# Editing a minibinder against a Pseudomonadaceae ATP-binding protein

Target, an ATP-binding protein from Pseudomonadaceae (possibly a single domain of it): LVRARCELPLTDRLTPGALFQALQNAAATHVQGVAVRWQCDSIDGELLCNRDTLVGALLNLIENAVQASAGRTLLKIHAYSRGNQLRICFSDNGSGIDKAALARIGEPFFTTKTTGTGLGLAVVTAVSRAHQGRVDYLSRVGRGTCAIVSLPLIPASSSTGNH

Starting design, a 75-residue minibinder with three helices: MSDKEEFKELSKKLAKRMKEKLKKIKDPKQIDKILIIANKLDNVYRNSKGNPKKAIKKLKELIKEFDELIKEIEE

The two are predicted to dock like this:
Amino acid sequence: LVRARCELPLTDRLTPGALFQALQNAAATHVQGVAVRWQCDSIDGELLCNRDTLVGALLNLIENAVQASAGRTLLKIHAYSRGNQLRICFSDNGSGIDKAALARIGEPFFTTKTTGTGLGLAVVTAVSRAHQGRVDYLSRVGRGTCAIVSLPLIPASSSTGNH
Amino acid sequence: MSDKEEFKELSKKLAKRMKEKLKKIKDPKQIDKILIIANKLDNVYRNSKGNPKKAIKKLKELIKEFDELIKEIEE
């Protein structure tokens, strides 16, 4: 590759379902005592990714949603497609984030938590960007937060290689 | 003294070093590279309870990766 120099190699090809299953497996010990609804739509295409890095970043969103609750949180994690993108929505009904904090979410050192490195949401932004994607947040104080990770989909190799 | 305590000390030290560098570095691409290492540290931490000796080995590899990145940035 003459023009590509990448410190994070994106060498894994995964279906959205495979990614979603990997996330569920990794999240199992982090969501104990939390009502979690997992939904993965039927989605054509694959992701080119670094599996462990991507799953780790998505776990940061789950951990934030769990920490935002007082043990009554419903966390909904829904994977769907829009255009040529996978979208994964992490919705909680926790405390929410005010508009001033929301504008700064994902900055290094910006955190509403008393524990952790304070880098987790900045990591989500950086990893999403490394995967040619983005993350967006919608939140209302007292109503909860929705984080939406958007990642490009590419054609499945077996469906495109026979011509 | 214990493997669990050694892991906690080394990981806290690395996290502190990353945070200090993130205060000084302004290049968004360099910031993202540090944050990718921070993600790897989070993953090592999540897996540390089951096998602290393996976690320490991976953490030392991350410290080396971070040292190399900082050397490259500060060239």

The target site combined a hydrophobic helical surface (L119, A122, V123, A126, V127), a more polar stretch from D52 to E63, and loops bearing L8, F109 and T117. The binder met it mainly through helix 2, with helix 1 against the F109–T117 loop.

All structures and changes in binding were computed, and none was checked by experiment. Each trial edited the best binder so far, called the parent sequence, and was compared with it.

## Trial 1: L22→I, L35→E, R46→L, E72→N

The combined L22→I, L35→E, R46→L and E72→N substitutions greatly reduced predicted affinity. No reliable binding arrangement emerged. In the parent sequence, L35 lay against target L119, A122, V123 and A126, while R46 formed a salt bridge with target E63. Placing a charge on that greasy patch and removing one from the polar site were both plausible causes, though neither was isolated.

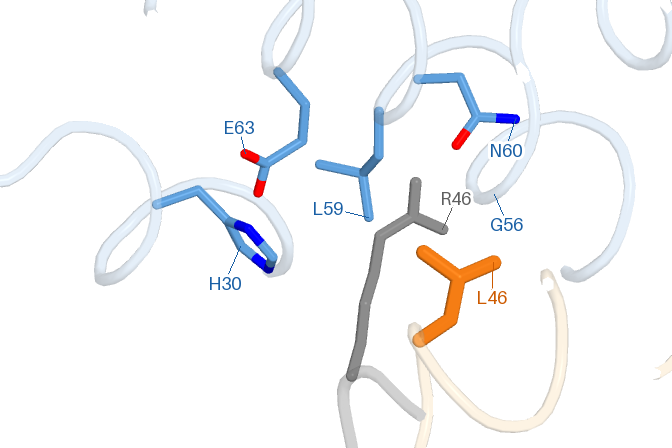
R46→L near target H30, N60 and E63, with the old side chain in gray, the new one in orange and target residues in blue. Only one of the repeated predictions is pictured each time, with dashes for its possible hydrogen bonds; the description keeps to bonds found in a majority of the models.

## Trial 2: L22→Q, L35→V, N39→R, L69→F

Together, L22→Q, L35→V, N39→R and L69→F were predicted to strongly disfavor complex formation. The binder could not be placed with confidence. Its N39 had hydrogen-bonded to the backbone of target T53 and A57 while resting on V123 and V127, a niche probably too tight for arginine. The edits at 22 and 35 also made hydrophobic contact residues more polar or smaller, so the cause remained open.

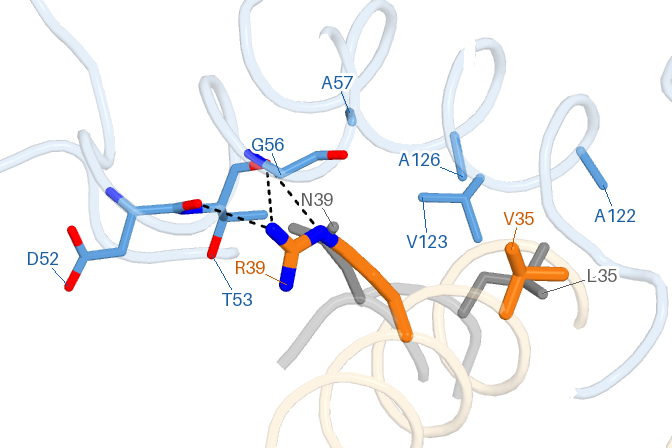
N39→R and L35→V near target T53, A57, V123 and A126.

## Trial 3: I36→F, N43→H, R46→K, E72→R

The set I36→F, N43→H, R46→K and E72→R was computed to be highly unfavorable for binding. It yielded no dependable model of the complex. Binder I36 had contacted target L8, and N43 had hydrogen-bonded to the backbone of target D52. Rings at these positions may have crowded the interface, but the simultaneous replacement of R46 could also have been responsible.

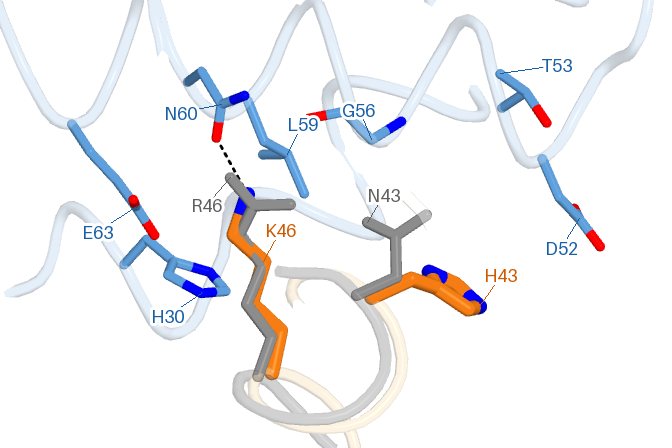
R46→K and N43→H near target D52, N60 and E63.

## Trial 4: L35→A

With L35→A applied, predicted binding was sharply reduced. Leucine had covered target L119, A122, V123 and A126, whereas alanine only grazed the last three. Binder A38 settled against target L119, and binder N39 lost its hydrogen bond to the target A57 backbone. A methyl group was apparently too small to bury this hydrophobic surface.

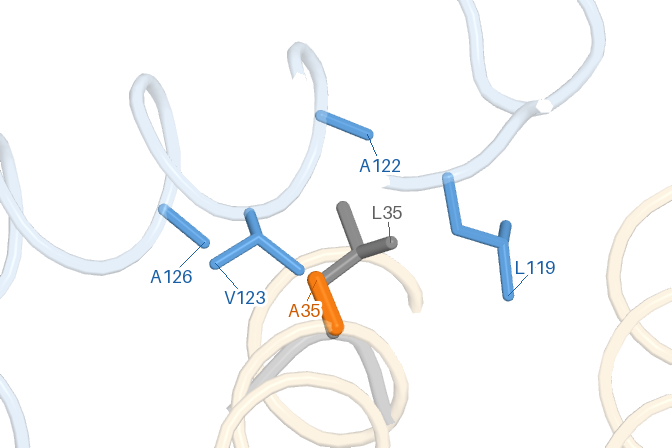
L35→A near target L119, A122, V123 and A126.

## Trial 5: R46→K

For R46→K, the predicted outcome was a large loss of affinity. Lysine kept the salt bridge with target E63. It lost arginine's packing against target H30 and L59 and its hydrogen bonds to N60 and the G56 backbone. The bond from binder N39 to target A57 also disappeared. Positive charge alone thus seemed insufficient, probably because arginine's flat guanidinium group can pack and donate hydrogen bonds in several directions at once.

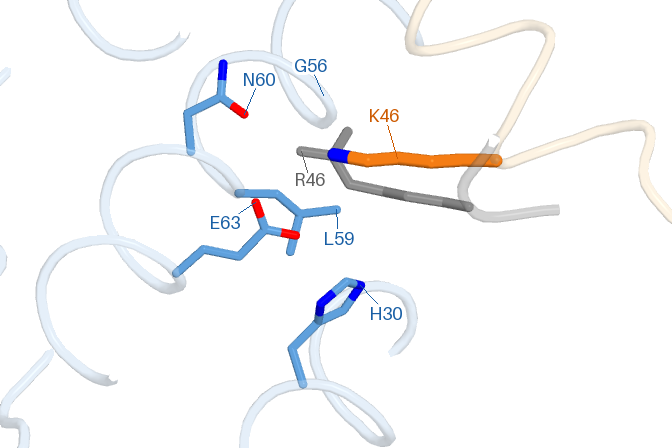
R46→K near target H30, G56, L59, N60 and E63.

## Trial 6: L22→W

The L22→W substitution greatly reduced predicted affinity. Leucine on binder helix 1 had nestled against target F109 and L119, but with tryptophan the binder's placement became uncertain. The indole ring may have been too bulky, suggesting that shape mattered here as well as hydrophobicity.

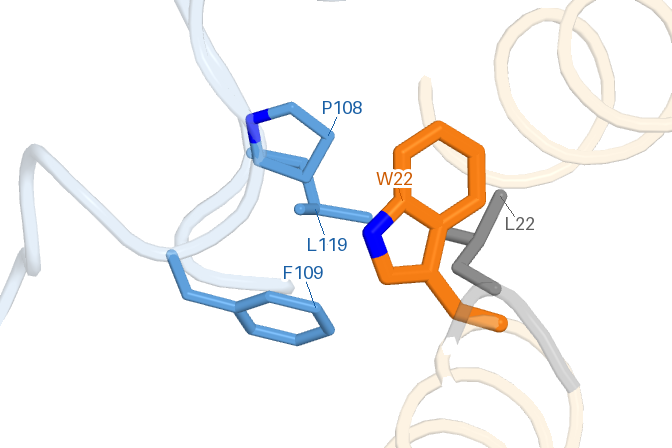
L22→W near target P108, F109 and L119.

## Trial 7: R46→E

R46→E was predicted to strongly disfavor complex formation. Glutamate made no lasting contact with the target, forfeiting even the salt bridge that lysine had kept. Its shorter side chain and likely repulsion from target E63 could explain why.

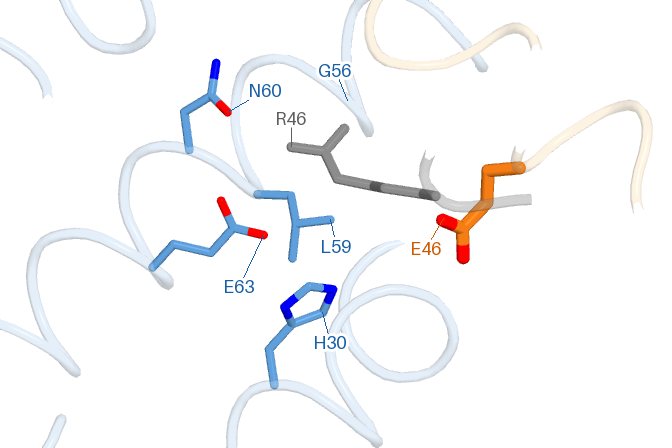
R46→E near target H30, N60 and E63.

## Trial 8: A15→M, L35→P, I36→N, N43→Q

The combination of A15→M, L35→P, I36→N and N43→Q was computed to be highly unfavorable for binding. No credible bound structure resulted. Binder A15 had sat against target T117, and I36 against target L8. Proline at 35 probably distorted helix 2 while removing an important leucine, but its effect could not be separated from the other edits.

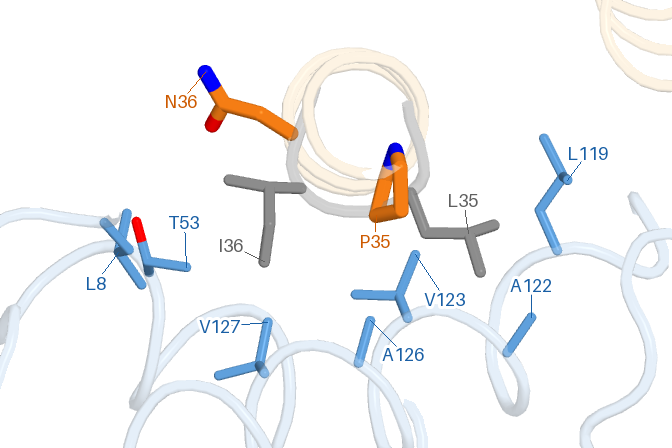
L35→P and I36→N near target L8, L119, V123 and A126.

## Trial 9: I36→V

With I36→V applied, predicted binding was reduced. Valine still contacted target L8, as isoleucine had, so the contacts did not explain the decline. With one carbon fewer, it may have filled the space less completely.

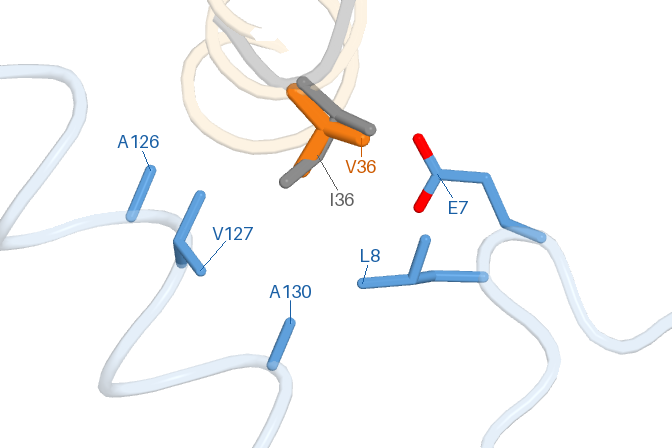
I36→V near target L8, A126 and V127.

## Trial 10: K19→I, L22→E, A38→Q, L69→I

For K19→I, L22→E, A38→Q and L69→I together, the predicted outcome was a loss of affinity. The binder shifted on the target. Position 19 lost its packing and hydrogen bond to target T117, and position 22 left target F109 and L119 for P108. Binder K23 also lost target F109, and binder L35 lost target L119.

The new Q38 pressed against target L119 and V123, which alanine had only brushed, while position 69 stayed clear. The added packing apparently did not offset the loosening of helix 1.

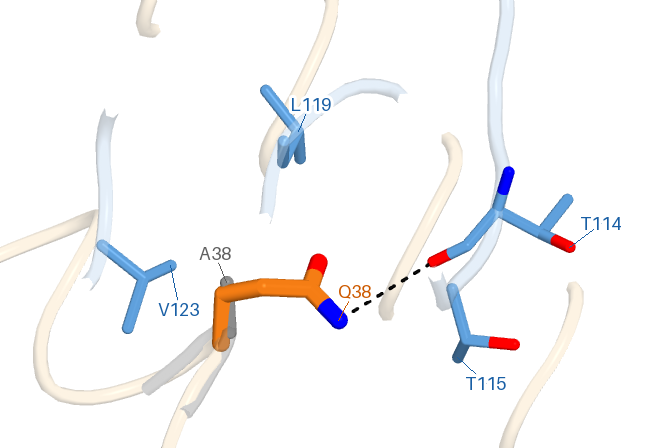
A38→Q near target T114, T115, L119 and V123.

## Trial 11: L22→I, D32→E, K33→N, R46→D

The combined L22→I, D32→E, K33→N and R46→D substitutions greatly reduced predicted affinity. The modelled complex was unreliable. Binder D32 had paired with target R129, and glutamate preserved its charge, while K33 had only skimmed target E7. An acid at 46 was the likeliest cause, given trial 7, but was not isolated here.

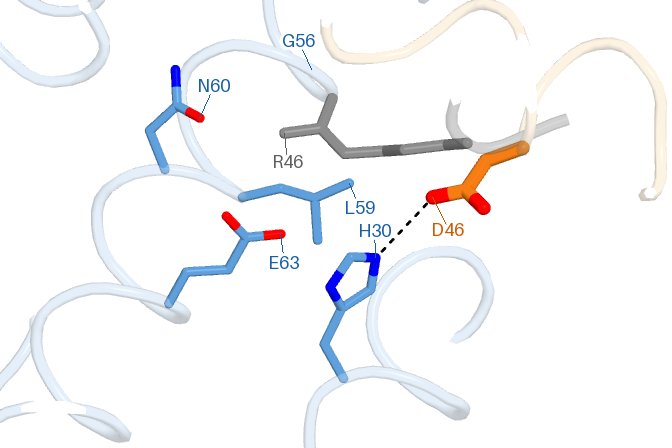
R46→D near target H30, N60 and E63.

## Trial 12: I31→Q

I31→Q was predicted to favor complex formation. Isoleucine had made only a glancing contact with target P108, and glutamine made no persistent contact, so no new interaction at this position explained the gain. A polar residue with good helix propensity may simply have suited the edge of the interface. The edit was carried into the parent sequence.

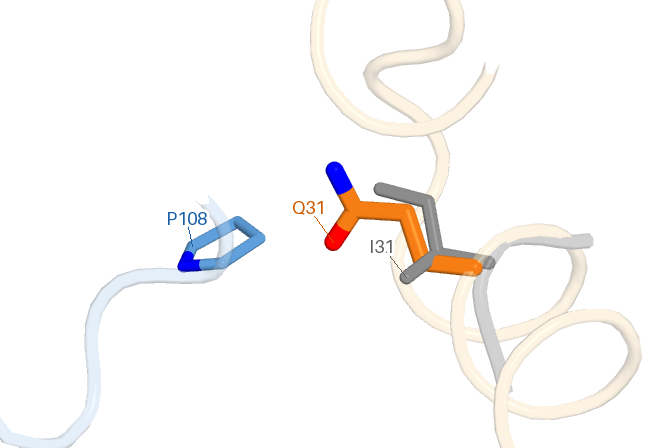
I31→Q near target P108.

## Trial 13: Q30→D, K33→S, I36→L, Y45→M

The set Q30→D, K33→S, I36→L and Y45→M was computed to be favorable for binding. Binder D30 formed a salt bridge with target R5, where glutamine had made no stable contact. Binder S33 packed against target C6 and hydrogen-bonded to its backbone, which improved on lysine's marginal contact. Binder L36 kept isoleucine's contacts with target L8 and V127, and M45 reached target G116, unlike tyrosine.

Binder K29 and I73 also gained contacts with target C6 and R5, respectively. The interface thus spread along the target's N-terminal loop, where short polar side chains could plausibly approach closely. No single edit could be credited, and all four entered the parent sequence.

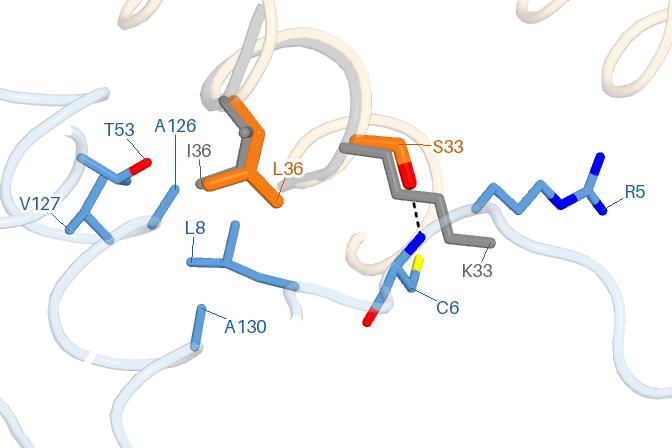
I36→L and K33→S near target R5, C6, L8 and V127.

## Trial 14: K19→M, L41→D, N43→D, R46→E

With K19→M, L41→D, N43→D and R46→E applied, predicted binding was sharply reduced. No trustworthy arrangement was found. Binder K19 had hydrogen-bonded to the target T117 backbone, which methionine's side chain cannot do, and L41 had rested on T117. The new acids at 43 and 46 probably faced repulsion from target D52 and E63. R46→E alone had already caused a large predicted loss.

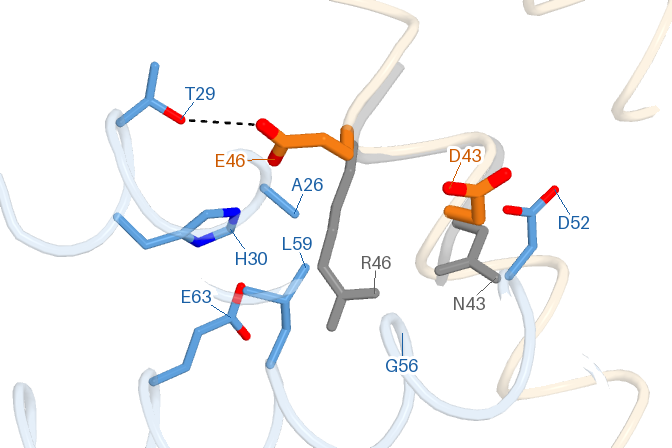
R46→E and N43→D near target H30, D52 and E63.

## Trial 15: I73→L

For I73→L, the predicted outcome was essentially no change in affinity. Leucine only brushed target R5, against which isoleucine had packed, and binder K29 lost target C6. Binder L69 and E72 gained contacts with target A4, perhaps in compensation. The edit was not kept.

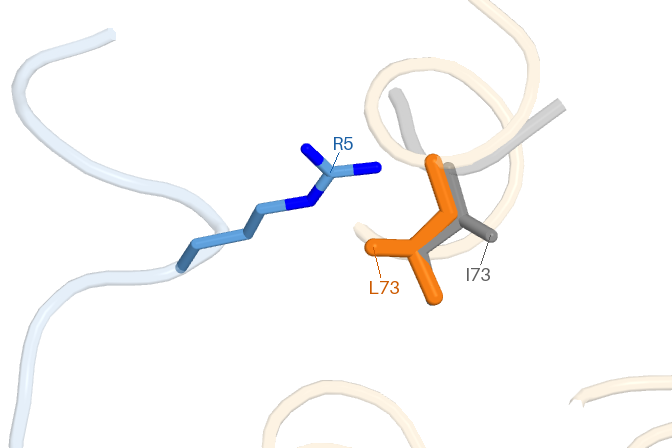
I73→L near target R5.

## Trial 16: K54→E

The K54→E substitution was about neutral with respect to predicted affinity. Neither side chain on binder helix 3 engaged the target, which probably explained why the charge reversal was tolerated. Binder K29 again lost target C6. The parent sequence was retained.

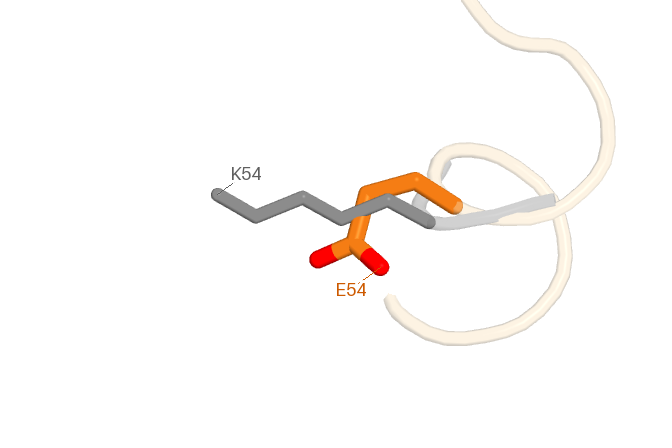
K54→E, with no target residue close enough to be drawn.

## Trial 17: E68→K

E68→K was predicted to leave complex formation largely unaffected. Glutamate had made no regular contact, and lysine only grazed target V2 and A4, apparently too lightly to matter. The edit was not adopted.

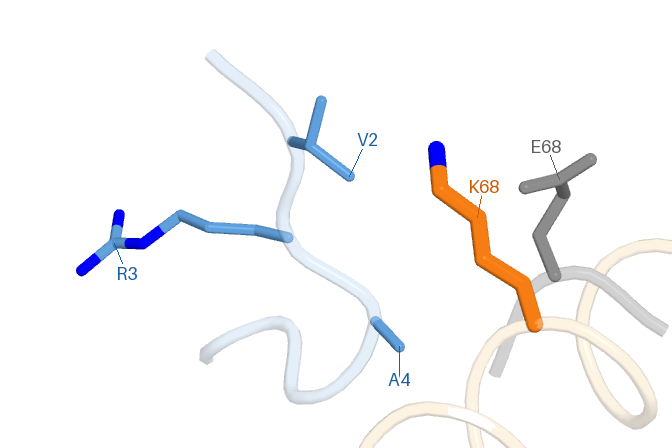
E68→K near target V2, R3 and A4.

## Final design

The best design came from trial 13 and carried Q30→D, I31→Q, K33→S, I36→L and Y45→M. It was predicted to bind better than the starting design, with a confidently modelled interface.

Final sequence: MSDKEEFKELSKKLAKRMKEKLKKIKDPKDQDSILLIANKLDNVMRNSKGNPKKAIKKLKELIKEFDELIKEIEE

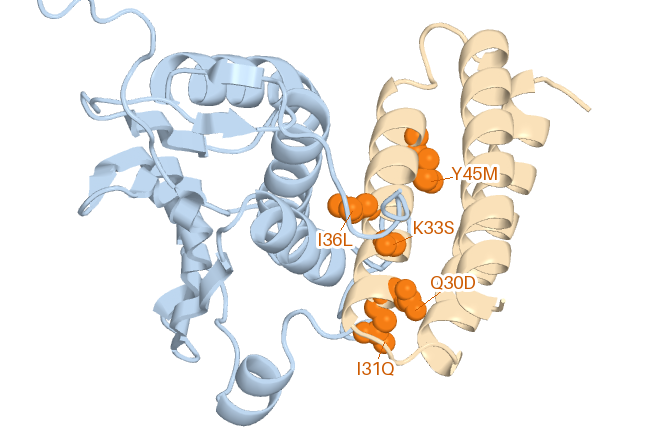
The whole final complex, with the target in pale blue, the binder in pale orange and the side chains that differ from the start as orange spheres.

## What the target wants from a binder

The predictions favored a helix with leucine at 35 on the target's L119–A126 surface and arginine at 46 among target H30, G56, L59, N60 and E63. They also favored leucine over tryptophan at 22, beside target L119, and isoleucine over valine at 36, beside target L8. Leucine at 36 was accommodated in the best design.

Polar contacts completed the modelled interface, though none was tested alone. Binder K19 and D42 bonded to target T117, binder N39 to target T53, and binder D32 to target R129. At the edge, the predictions favored glutamine at 31 and, as part of a group, D30 and S33 against target R5 and C6, with M45 against target G116. Positions 54, 68 and 73 tolerated the edits tried.

The predictions argued against shrinking the side chains at 35 or 36, placing a bulky ring at 22, and replacing R46 with an acid or even with lysine.